# A nanobody against a helical face of an EDRF1 TPR protein

The binder covers a helical surface of the EDRF1 TPR repeats region domain-containing protein from Rotaria socialis. Aromatic side chains and a methionine form a hydrophobic patch there, bordered by basic, acidic and polar residues. The binder is a nanobody (VHH) of 116 residues. All structures and binding changes described here are computed from modelled interfaces, and none is measured.

Target sequence, possibly a single domain of the protein: MGAYWMNKCAQAAKNFDHEAAKEVKDQFRKSFESFDAGIQAFEKINDKSNIALLHSKLGRLMSYYAQFYAPVVNGVRQEFYQQKRQSYQKAFDYFHRGLKLIENRPDLSDIYRTLSWELSNTYFTMATSLQDYAPLITMSQDDIEKEIIDCMTRALKHLDIELNTPSSHRYTLAKYRAATIHHRLASLLHNPP

Starting nanobody: QVQLVESGGGLVQPGGRLRLSCAASGFTFLRARMQWYRQSPGTERELVAAIDNTFNDIDYGDSVKGRFTISRDNAKTTVYLEMNSLKPEDTATYYCSAKAAGKKYWGRGTQVTVSS

In silico complex, binder last:
Amino acid sequence: MGAYWMNKCAQAAKNFDHEAAKEVKDQFRKSFESFDAGIQAFEKINDKSNIALLHSKLGRLMSYYAQFYAPVVNGVRQEFYQQKRQSYQKAFDYFHRGLKLIENRPDLSDIYRTLSWELSNTYFTMATSLQDYAPLITMSQDDIEKEIIDCMTRALKHLDIELNTPSSHRYTLAKYRAATIHHRLASLLHNPP
Amino acid sequence: QVQLVESGGGLVQPGGRLRLSCAASGFTFLRARMQWYRQSPGTERELVAAIDNTFNDIDYGDSVKGRFTISRDNAKTTVYLEMNSLKPEDTATYYCSAKAAGKKYWGRGTQVTVSS
């Protein structure tokens, strides 16, 4: 996403501008069509490497679209949460399909690790988004906390590859992220006195 | 082979209702943007409604907002158009359309006639 589109998204969020929001949605739709057309082209030649990479791009696109549903419109709290949740679920589906496609290709391990990293990041992003919007969501506090815990647990699961690869360029960042997740989980449990 | 088969058209009185169906095959339904268009003799085709599974987005033409409802059944690969409070100006041939992987496909159409 270029700086121009990020500025348009911020303006729509700030000013409740339905025309700017439509323009942003159209850009997401065009980006999806481009990536989807790419997948179908690479499927014709059975290029699993590029198909998996395009699934990563689609997963990231859907994660960004979920973040687009920031609560800038009063009175639409629960509707935003359901739309946000659906978009994150689609992101997870794209990442999982990419991982499944190349799971038996050790020659594509770098792509596999990148997909796992992106999936972990997306779970972490969803968890932090739930924390940011918890006061605005019409759900019980217990249900929100359970969903945050589930997302963080899944983020930890998908860090395992990097955490077991000390030579990875992501190893130090993966360790920092895991410590951050563990700290947040401990805080949610409200250590008993 | 892409196929879009419309059904459910017919003759109905003003204020009546109809439900159109479009059975789709030959493409990845879940990734397609499904649309309904209509055309009266001597006019251009106009968008009636569109539904997008990827972004969970629905669009309606201004003249049908509040009266028509588009929906899809992904298990049956079918798109529906529920038409309520029908008016004589809704008389047209209704076409199912799919946009997938940068290509647009059309059905053969089904006739809706609203008259006394």

Numbering runs sequentially along each chain and follows no antibody scheme. In the starting model, the nanobody's CDR2 lays T54 and F55 on the hydrophobic patch, while its D52 and D57 pair with the target's R29 and K25. CDR1 reaches the target's D36 and R29, and CDR3 reaches its E33 and Q40.

Every mutation is in the binder. Each variant is built from and compared with the reference, the best design up to that point, beginning with the starting nanobody.

## The hydrophobic patch and D36

Our model suggests that F55I+K99T hinders recognition of the target. In the reference, F55 of CDR2 lies against the target's F28, R29, F32, M62 and Y65, and K99 of CDR3 forms a salt bridge with the target's E33. The variant has no reliable pose, so its contacts cannot be read. Isoleucine lacks the flat ring and threonine lacks the charge, and either loss could be responsible. The starting design remains the reference.

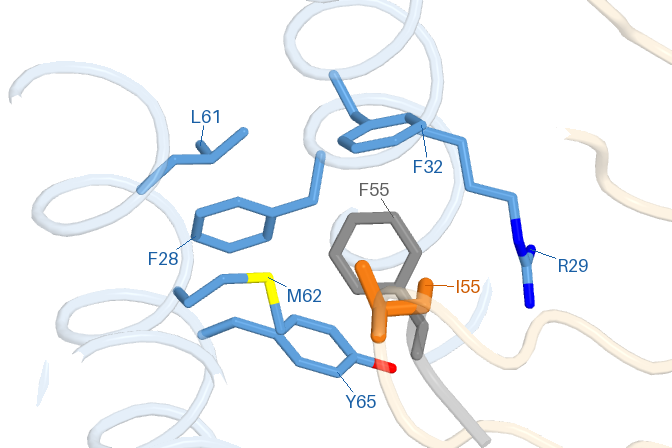
F55I beside target residues F28, R29, F32, L61, M62 and Y65, with the old side chain in gray, the new one in orange and the target's residues in blue. Here and below, any dashes link polar atoms that lie close in one sampled model; the discussion ignores those that don't recur across predictions.

The R31N variant is predicted to bind more strongly than the reference. This CDR1 arginine makes a salt bridge with the target's D36, but it also brings its positive charge close to the target's R97. Asparagine keeps hold of D36 through a hydrogen bond, rests against the target's F32 and removes the like-charge pairing. A short, neutral amide seems to suit a spot with both an acid and a base nearby, even at the price of a salt bridge. R31N is carried forward.

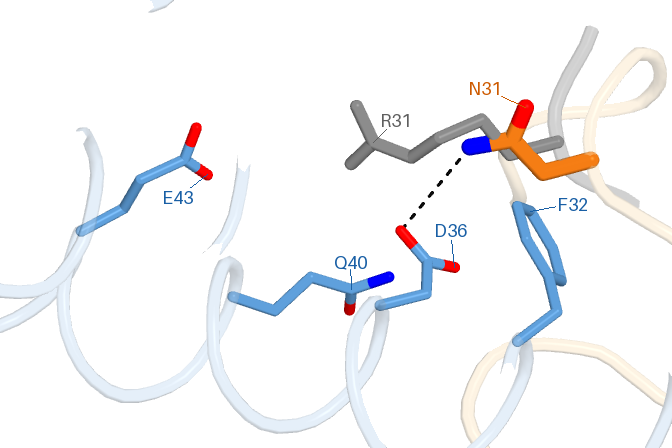
R31N with target residues F32, D36, Q40 and E43.

Following F55L, the modelled complex is far less stable. The phenylalanine covers the hydrophobic patch and, in this reference, also makes a backbone hydrogen bond to the target's Y65. With leucine, the model finds no dependable placement for the binder. Because this mutation stands alone, it suggests that hydrophobicity is not enough here: a smaller, branched side chain probably cannot cover the surface that the ring does. The mutation is dropped.

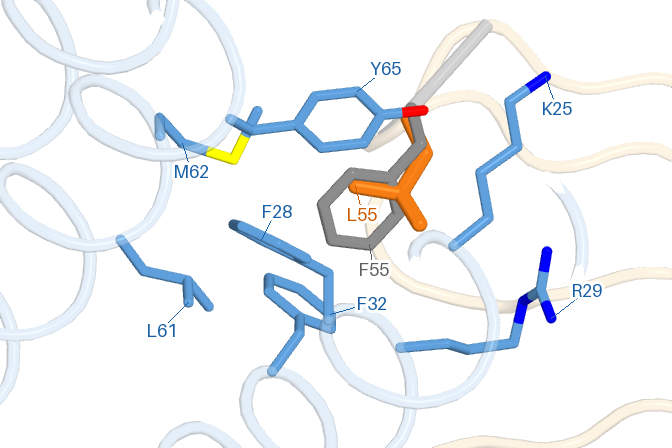
F55L with target residues K25, F28, R29, F32, L61, M62 and Y65.

In the presence of F55D+N56Q, predicted binding appears greatly diminished. The F55 contacts and the hydrogen bond from the binder's N56 to the target's Q86 give way to an uncertain pose. Aspartate offers a charge to a largely nonpolar patch, which is the likelier problem given the leucine result. Glutamine only lengthens the amide at 56, but its effect cannot be separated out. Neither mutation is kept.

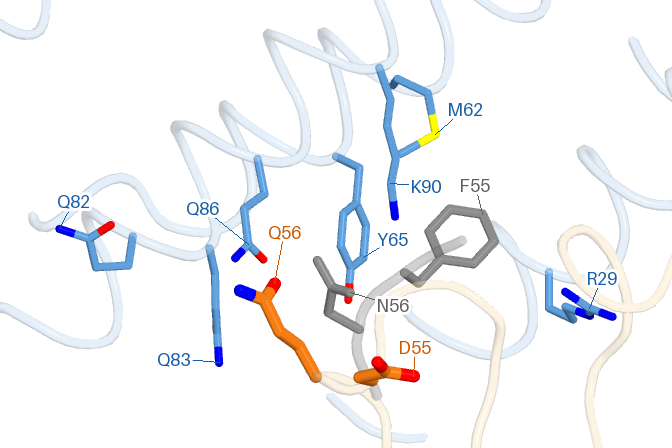
F55D+N56Q laid onto the earlier design's pose, with target residues R29, M62, Y65, Q82, Q83, Q86 and K90.

Per the model, N31G probably lowers affinity by a wide margin. Glycine removes the side chain that touches the target's F32 and hydrogen-bonds to its D36, and no trustworthy pose remains. Like asparagine, glycine would avoid the repulsion from the target's R97, so removing the original charge is apparently not sufficient. The position seems to need a side chain that engages D36, and the added flexibility of glycine may also loosen CDR1. N31 stays.

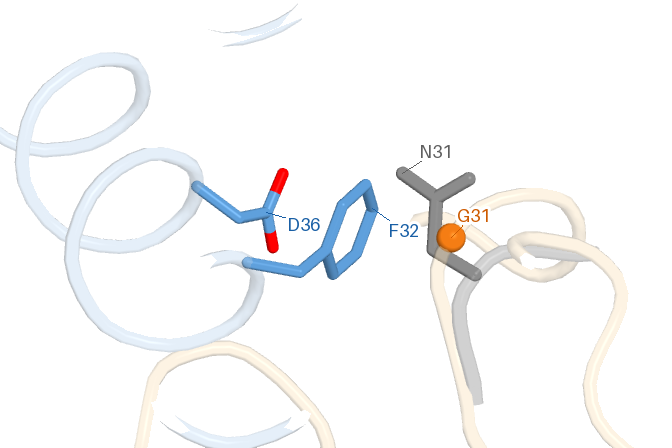
N31G with target residues F32 and D36.

Our model suggests that R33E+F55I severely hinders recognition of the target. In the reference, R33 of CDR1 lies against the target's R29, which F55 also touches. A glutamate might be expected to attract that arginine, yet the variant cannot be placed with confidence. Losing the ring at 55 could account for the whole result, so this pair says little about the charge reversal itself. The reference is unchanged.

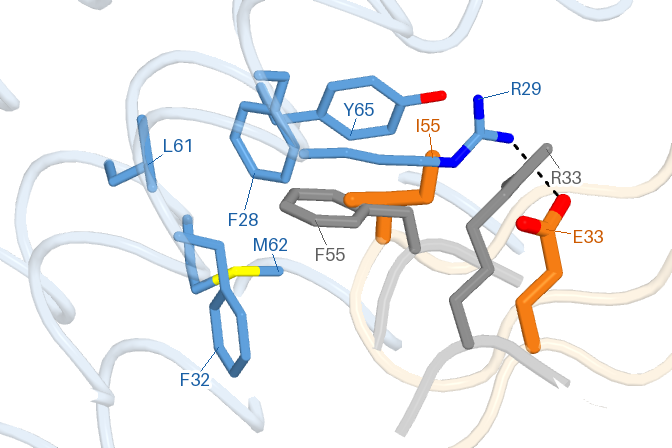
R33E+F55I with target residues F28, R29, F32, L61, M62 and Y65.

## CDR2 around K25 and Y65

For the D57E variant, computed binding is on par with that of the reference. Both acids lie against the target's K25 and form a salt bridge with it, and the longer glutamate also reaches the target's Y65 with a hydrogen bond. That extra bond brings no evident gain, perhaps because a more flexible side chain costs more to hold in place. The position accepts either length, and D57 is retained.

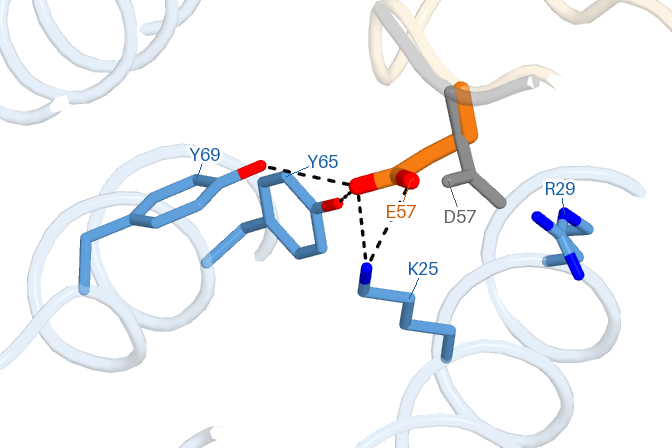
D57E with target residues K25, R29, Y65 and Y69.

Following F55R, the predicted complex is much less stable. The ring's contacts with the hydrophobic patch are replaced by no well-defined binding mode. Arginine is large and has a planar tip, but it would put a positive charge among nonpolar side chains and beside the target's R29. Taken with leucine, this suggests that neither bulk nor hydrophobicity alone substitutes for phenylalanine. F55 stays.

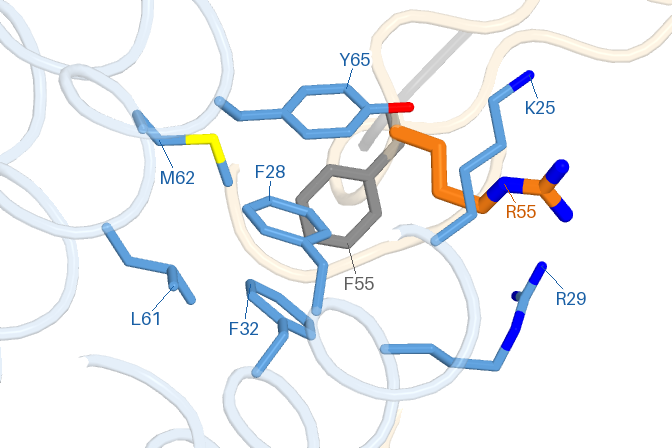
F55R with target residues K25, F28, R29, F32, L61, M62 and Y65.

In the presence of N53L+D57T, modelled binding appears essentially unaffected. Leucine at 53 preserves the hydrogen bond to the target's K90, which is made by the backbone. Threonine at 57 still touches the target's K25 but cannot form the salt bridge.

Other contacts shift as well. The binder's T54 gains a hydrogen bond to the target's R29, and its A101 and G102 gain backbone hydrogen bonds to the target's E33. Meanwhile, the binder's R33 loses contact with R29, and its K99 loses both packing and salt bridge with E33. Positions 53 and 57 look tolerant, although gains may be masking losses. The pair is not carried forward.

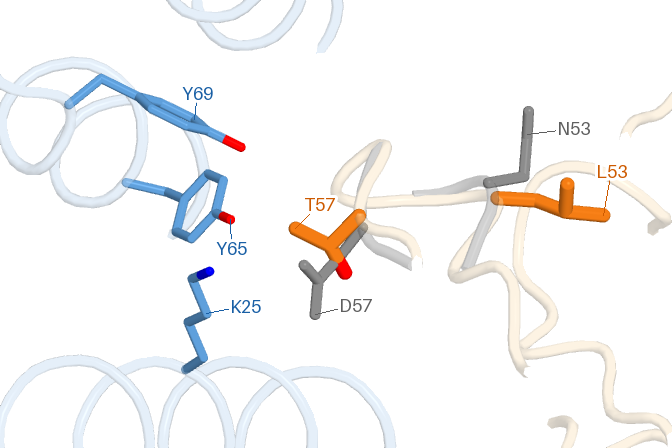
N53L+D57T with target residues K25, Y65 and Y69.

## The helix bearing R29 and E33

Per the model, R33K+G102L probably boosts affinity for the target. Lysine at the binder's position 33 lies against the target's R29, as arginine does. In CDR3, G102 only grazes the target's E33, whereas leucine settles against both E33 and S34, and the binder's K99 gives up its salt bridge to E33. The new packing is a plausible source of the gain, since leucine can cover the nonpolar stem of a glutamate. Neither mutation is tested alone, however, so the credit belongs to the pair. Both enter the reference.

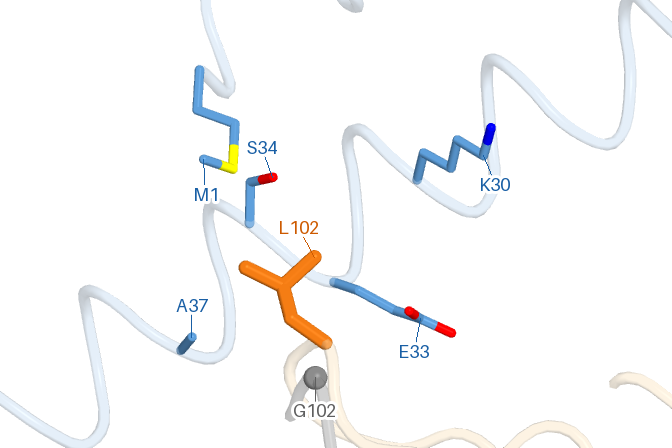
G102L with target residues M1, K30, E33, S34 and A37.

Our model suggests that D52N+F55L strongly hinders recognition of the target. The binder's D52 forms a salt bridge with the target's R29, and asparagine keeps its shape while removing the charge. F55 again loses its ring, and the resulting pose is too uncertain to interpret. F55L already carries a large predicted penalty on its own, so the cost of neutralizing D52 cannot be judged here. Both are discarded.

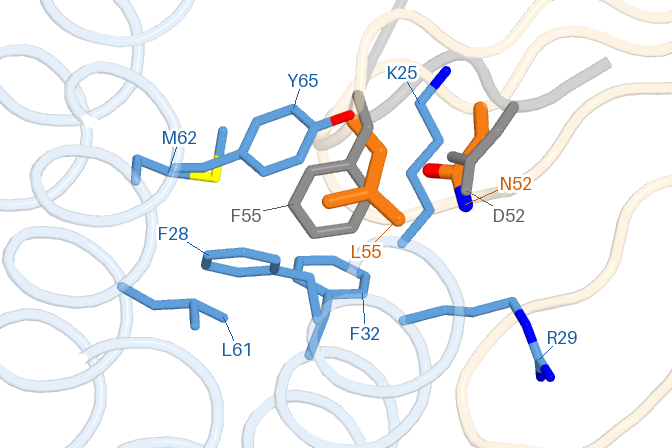
D52N+F55L with target residues K25, F28, R29, F32, L61, M62 and Y65.

The K99Y variant is expected to bind far more weakly than the reference. Here the binder's K99 lies along the target's E33 and makes a backbone hydrogen bond to its R29. Tyrosine keeps the E33 contact but loses that bond. The binder's K33 also leaves R29, and its L102 leaves the target's S34. The K99 salt bridge is already absent from the reference, so its loss cannot be the cause. More likely, the bulky ring disturbs how neighboring residues sit on the helix. K99 is retained.

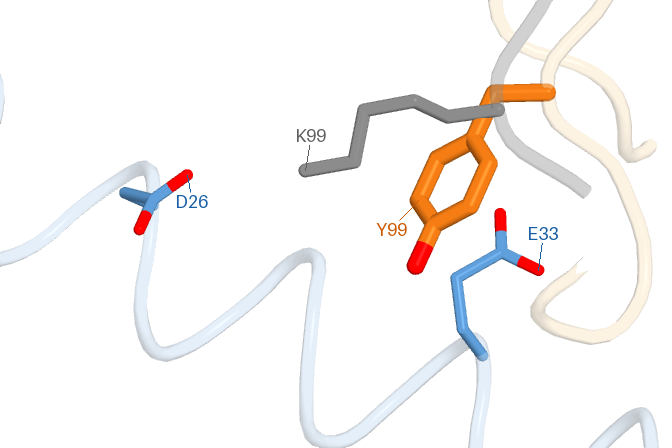
K99Y with target residues D26 and E33.

Following N31L, the computed complex is far less stable. In the reference, the binder's N31 touches the target's F32, hydrogen-bonds to D36 and makes a backbone hydrogen bond to R29. With leucine, no convincing pose emerges. Leucine is similar in size and could in principle sit against F32, but it offers D36 no polar partner. Arginine and asparagine both engage D36, while glycine and leucine cannot, which points to a need for a hydrogen-bond donor. N31 stays.

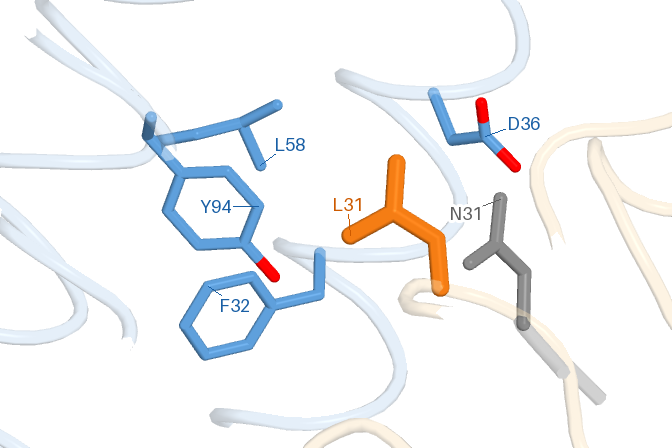
N31L with target residues F32, D36, L58 and Y94.

In the presence of K33D, predicted binding appears sharply diminished. The binder's lysine rests against the target's R29, and with aspartate the model can no longer settle on a pose. This time an acid at 33 is tested alone, and simple charge matching with R29 proves a poor guide. A short acid may lack the reach to pack as lysine and arginine do, or may add unwelcome negative charge near the binder's D52. The contacts do not settle which, and K33 is kept.

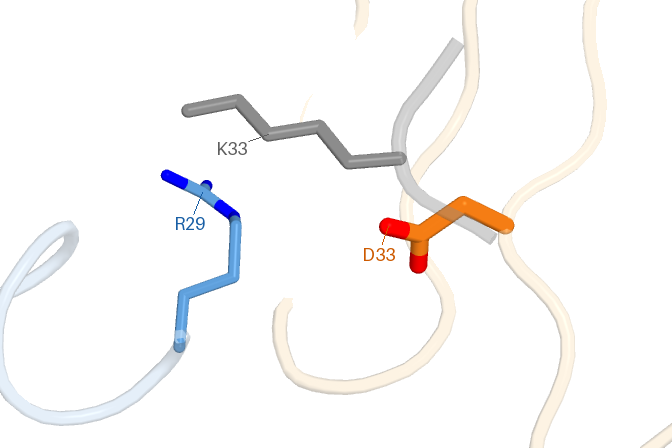
K33D with target residue R29.

Per the model, D52Y probably lowers affinity a great deal. Aspartate at this CDR2 position forms a salt bridge with the target's R29, and the tyrosine variant has no reliable placement. An aromatic ring can stack with an arginine, but nothing indicates that it does so here. The missing charge, the added bulk or both could explain the result. D52 remains.

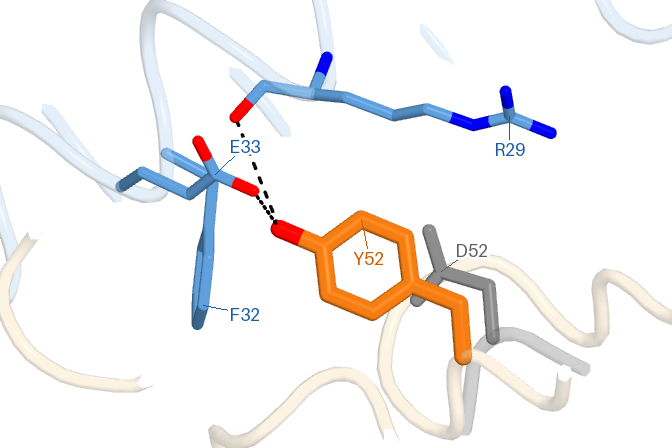
D52Y with target residues R29, F32 and E33.

## From K90 and R97 back to R29

Our model suggests that N53D+T54V enhances recognition of the target. Both CDR2 positions keep their backbone hydrogen bonds to the target's K90. T54 touches the target's F32, while valine, with a methyl in place of the hydroxyl, touches both F32 and M62. The binder's N56 also gains a hydrogen bond to K90. Valine plausibly suits the hydrophobic patch better, and aspartate may benefit from the nearby lysine, though no salt bridge appears. The two effects are not separated, and both mutations join the reference.

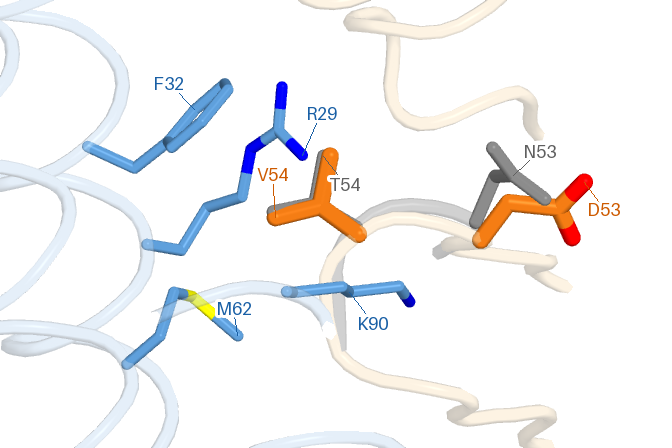
N53D+T54V with target residues R29, F32, M62 and K90.

For the L30K variant, predicted binding is about equal to that of the reference. The binder's L30, in CDR1, has no lasting contact with the target, and lysine adds only a positive charge near the target's R97. Elsewhere, the binder's D57 gains packing against the target's K25, and its N31 loses packing against D36. A peripheral, flexible lysine can probably accommodate the like charge, but it brings no benefit. L30 is retained.

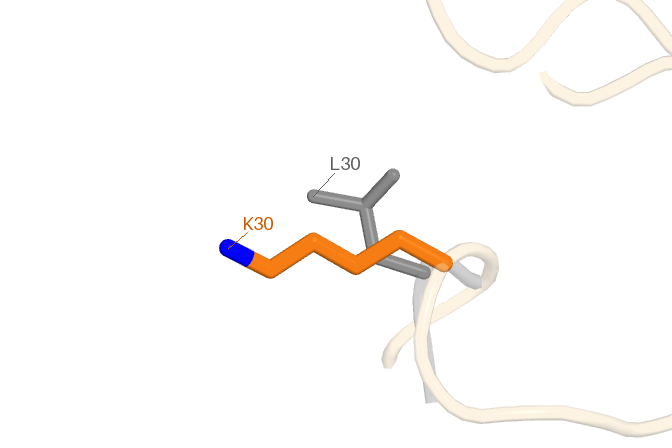
L30K, with no target residue close enough to be drawn.

Following D52G, the modelled complex is much less stable. The binder's D52 both lies against the target's R29 and forms a salt bridge with it, and without that side chain the pose becomes uncertain. Glycine adds no bulk, so crowding cannot explain every result at this position. The loss shared with tyrosine is the carboxylate, which suggests that the pairing with R29 matters, although glycine may also loosen the loop. The reference stands.

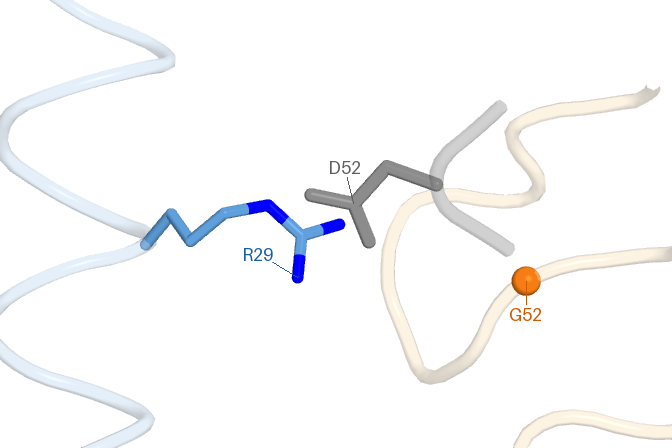
D52G with target residue R29.

## What this surface asks of a binder

The best design overall carries R31N+R33K+N53D+T54V+G102L. It is predicted to bind far better than the starting nanobody, and its interface is modelled with confidence.

Final nanobody: QVQLVESGGGLVQPGGRLRLSCAASGFTFLNAKMQWYRQSPGTERELVAAIDDVFNDIDYGDSVKGRFTISRDNAKTTVYLEMNSLKPEDTATYYCSAKAALKKYWGRGTQVTVSS

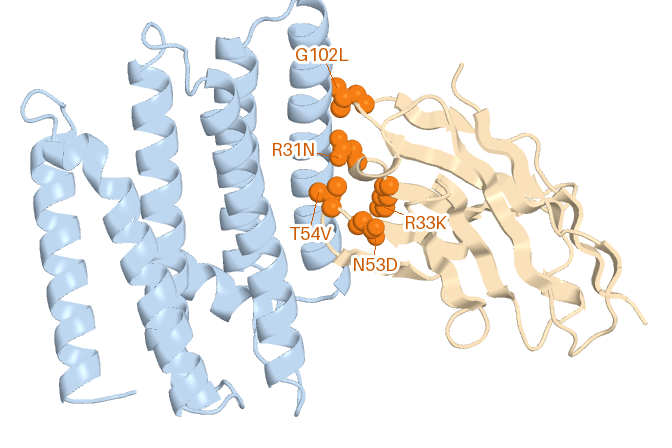
The whole final complex, with the target in pale blue, the binder in pale orange and the side chains that differ from the start as orange spheres.

The predictions favor an interface centered on CDR2. Phenylalanine at binder position 55 covers the target's F28, R29, F32, M62 and Y65, and aspartate at 52 pairs with R29. Beside them, valine at 54, favored together with aspartate at 53, extends the hydrophobic contact, while N56 hydrogen-bonds to the target's Q86 and K90.

In CDR1, they favor a small, neutral hydrogen-bond donor, asparagine, at 31 facing the target's D36, and a long basic side chain at 33 lying against R29. In CDR3, they favor lysine at 99 and leucine at 102, the latter introduced with R33K, along the target's E33 and S34. Binder positions 30, 53 and 57 appear more forgiving.

The changes to avoid, by these predictions, are replacing F55 with an aliphatic or charged residue, removing the acid at 52, putting glycine or leucine at 31, and placing aspartate at 33 or tyrosine at 99. Salt bridges are not equally valuable: those to the target's D36 and E33 disappear in variants predicted to improve, whereas the one from D52 to R29 persists in the final design.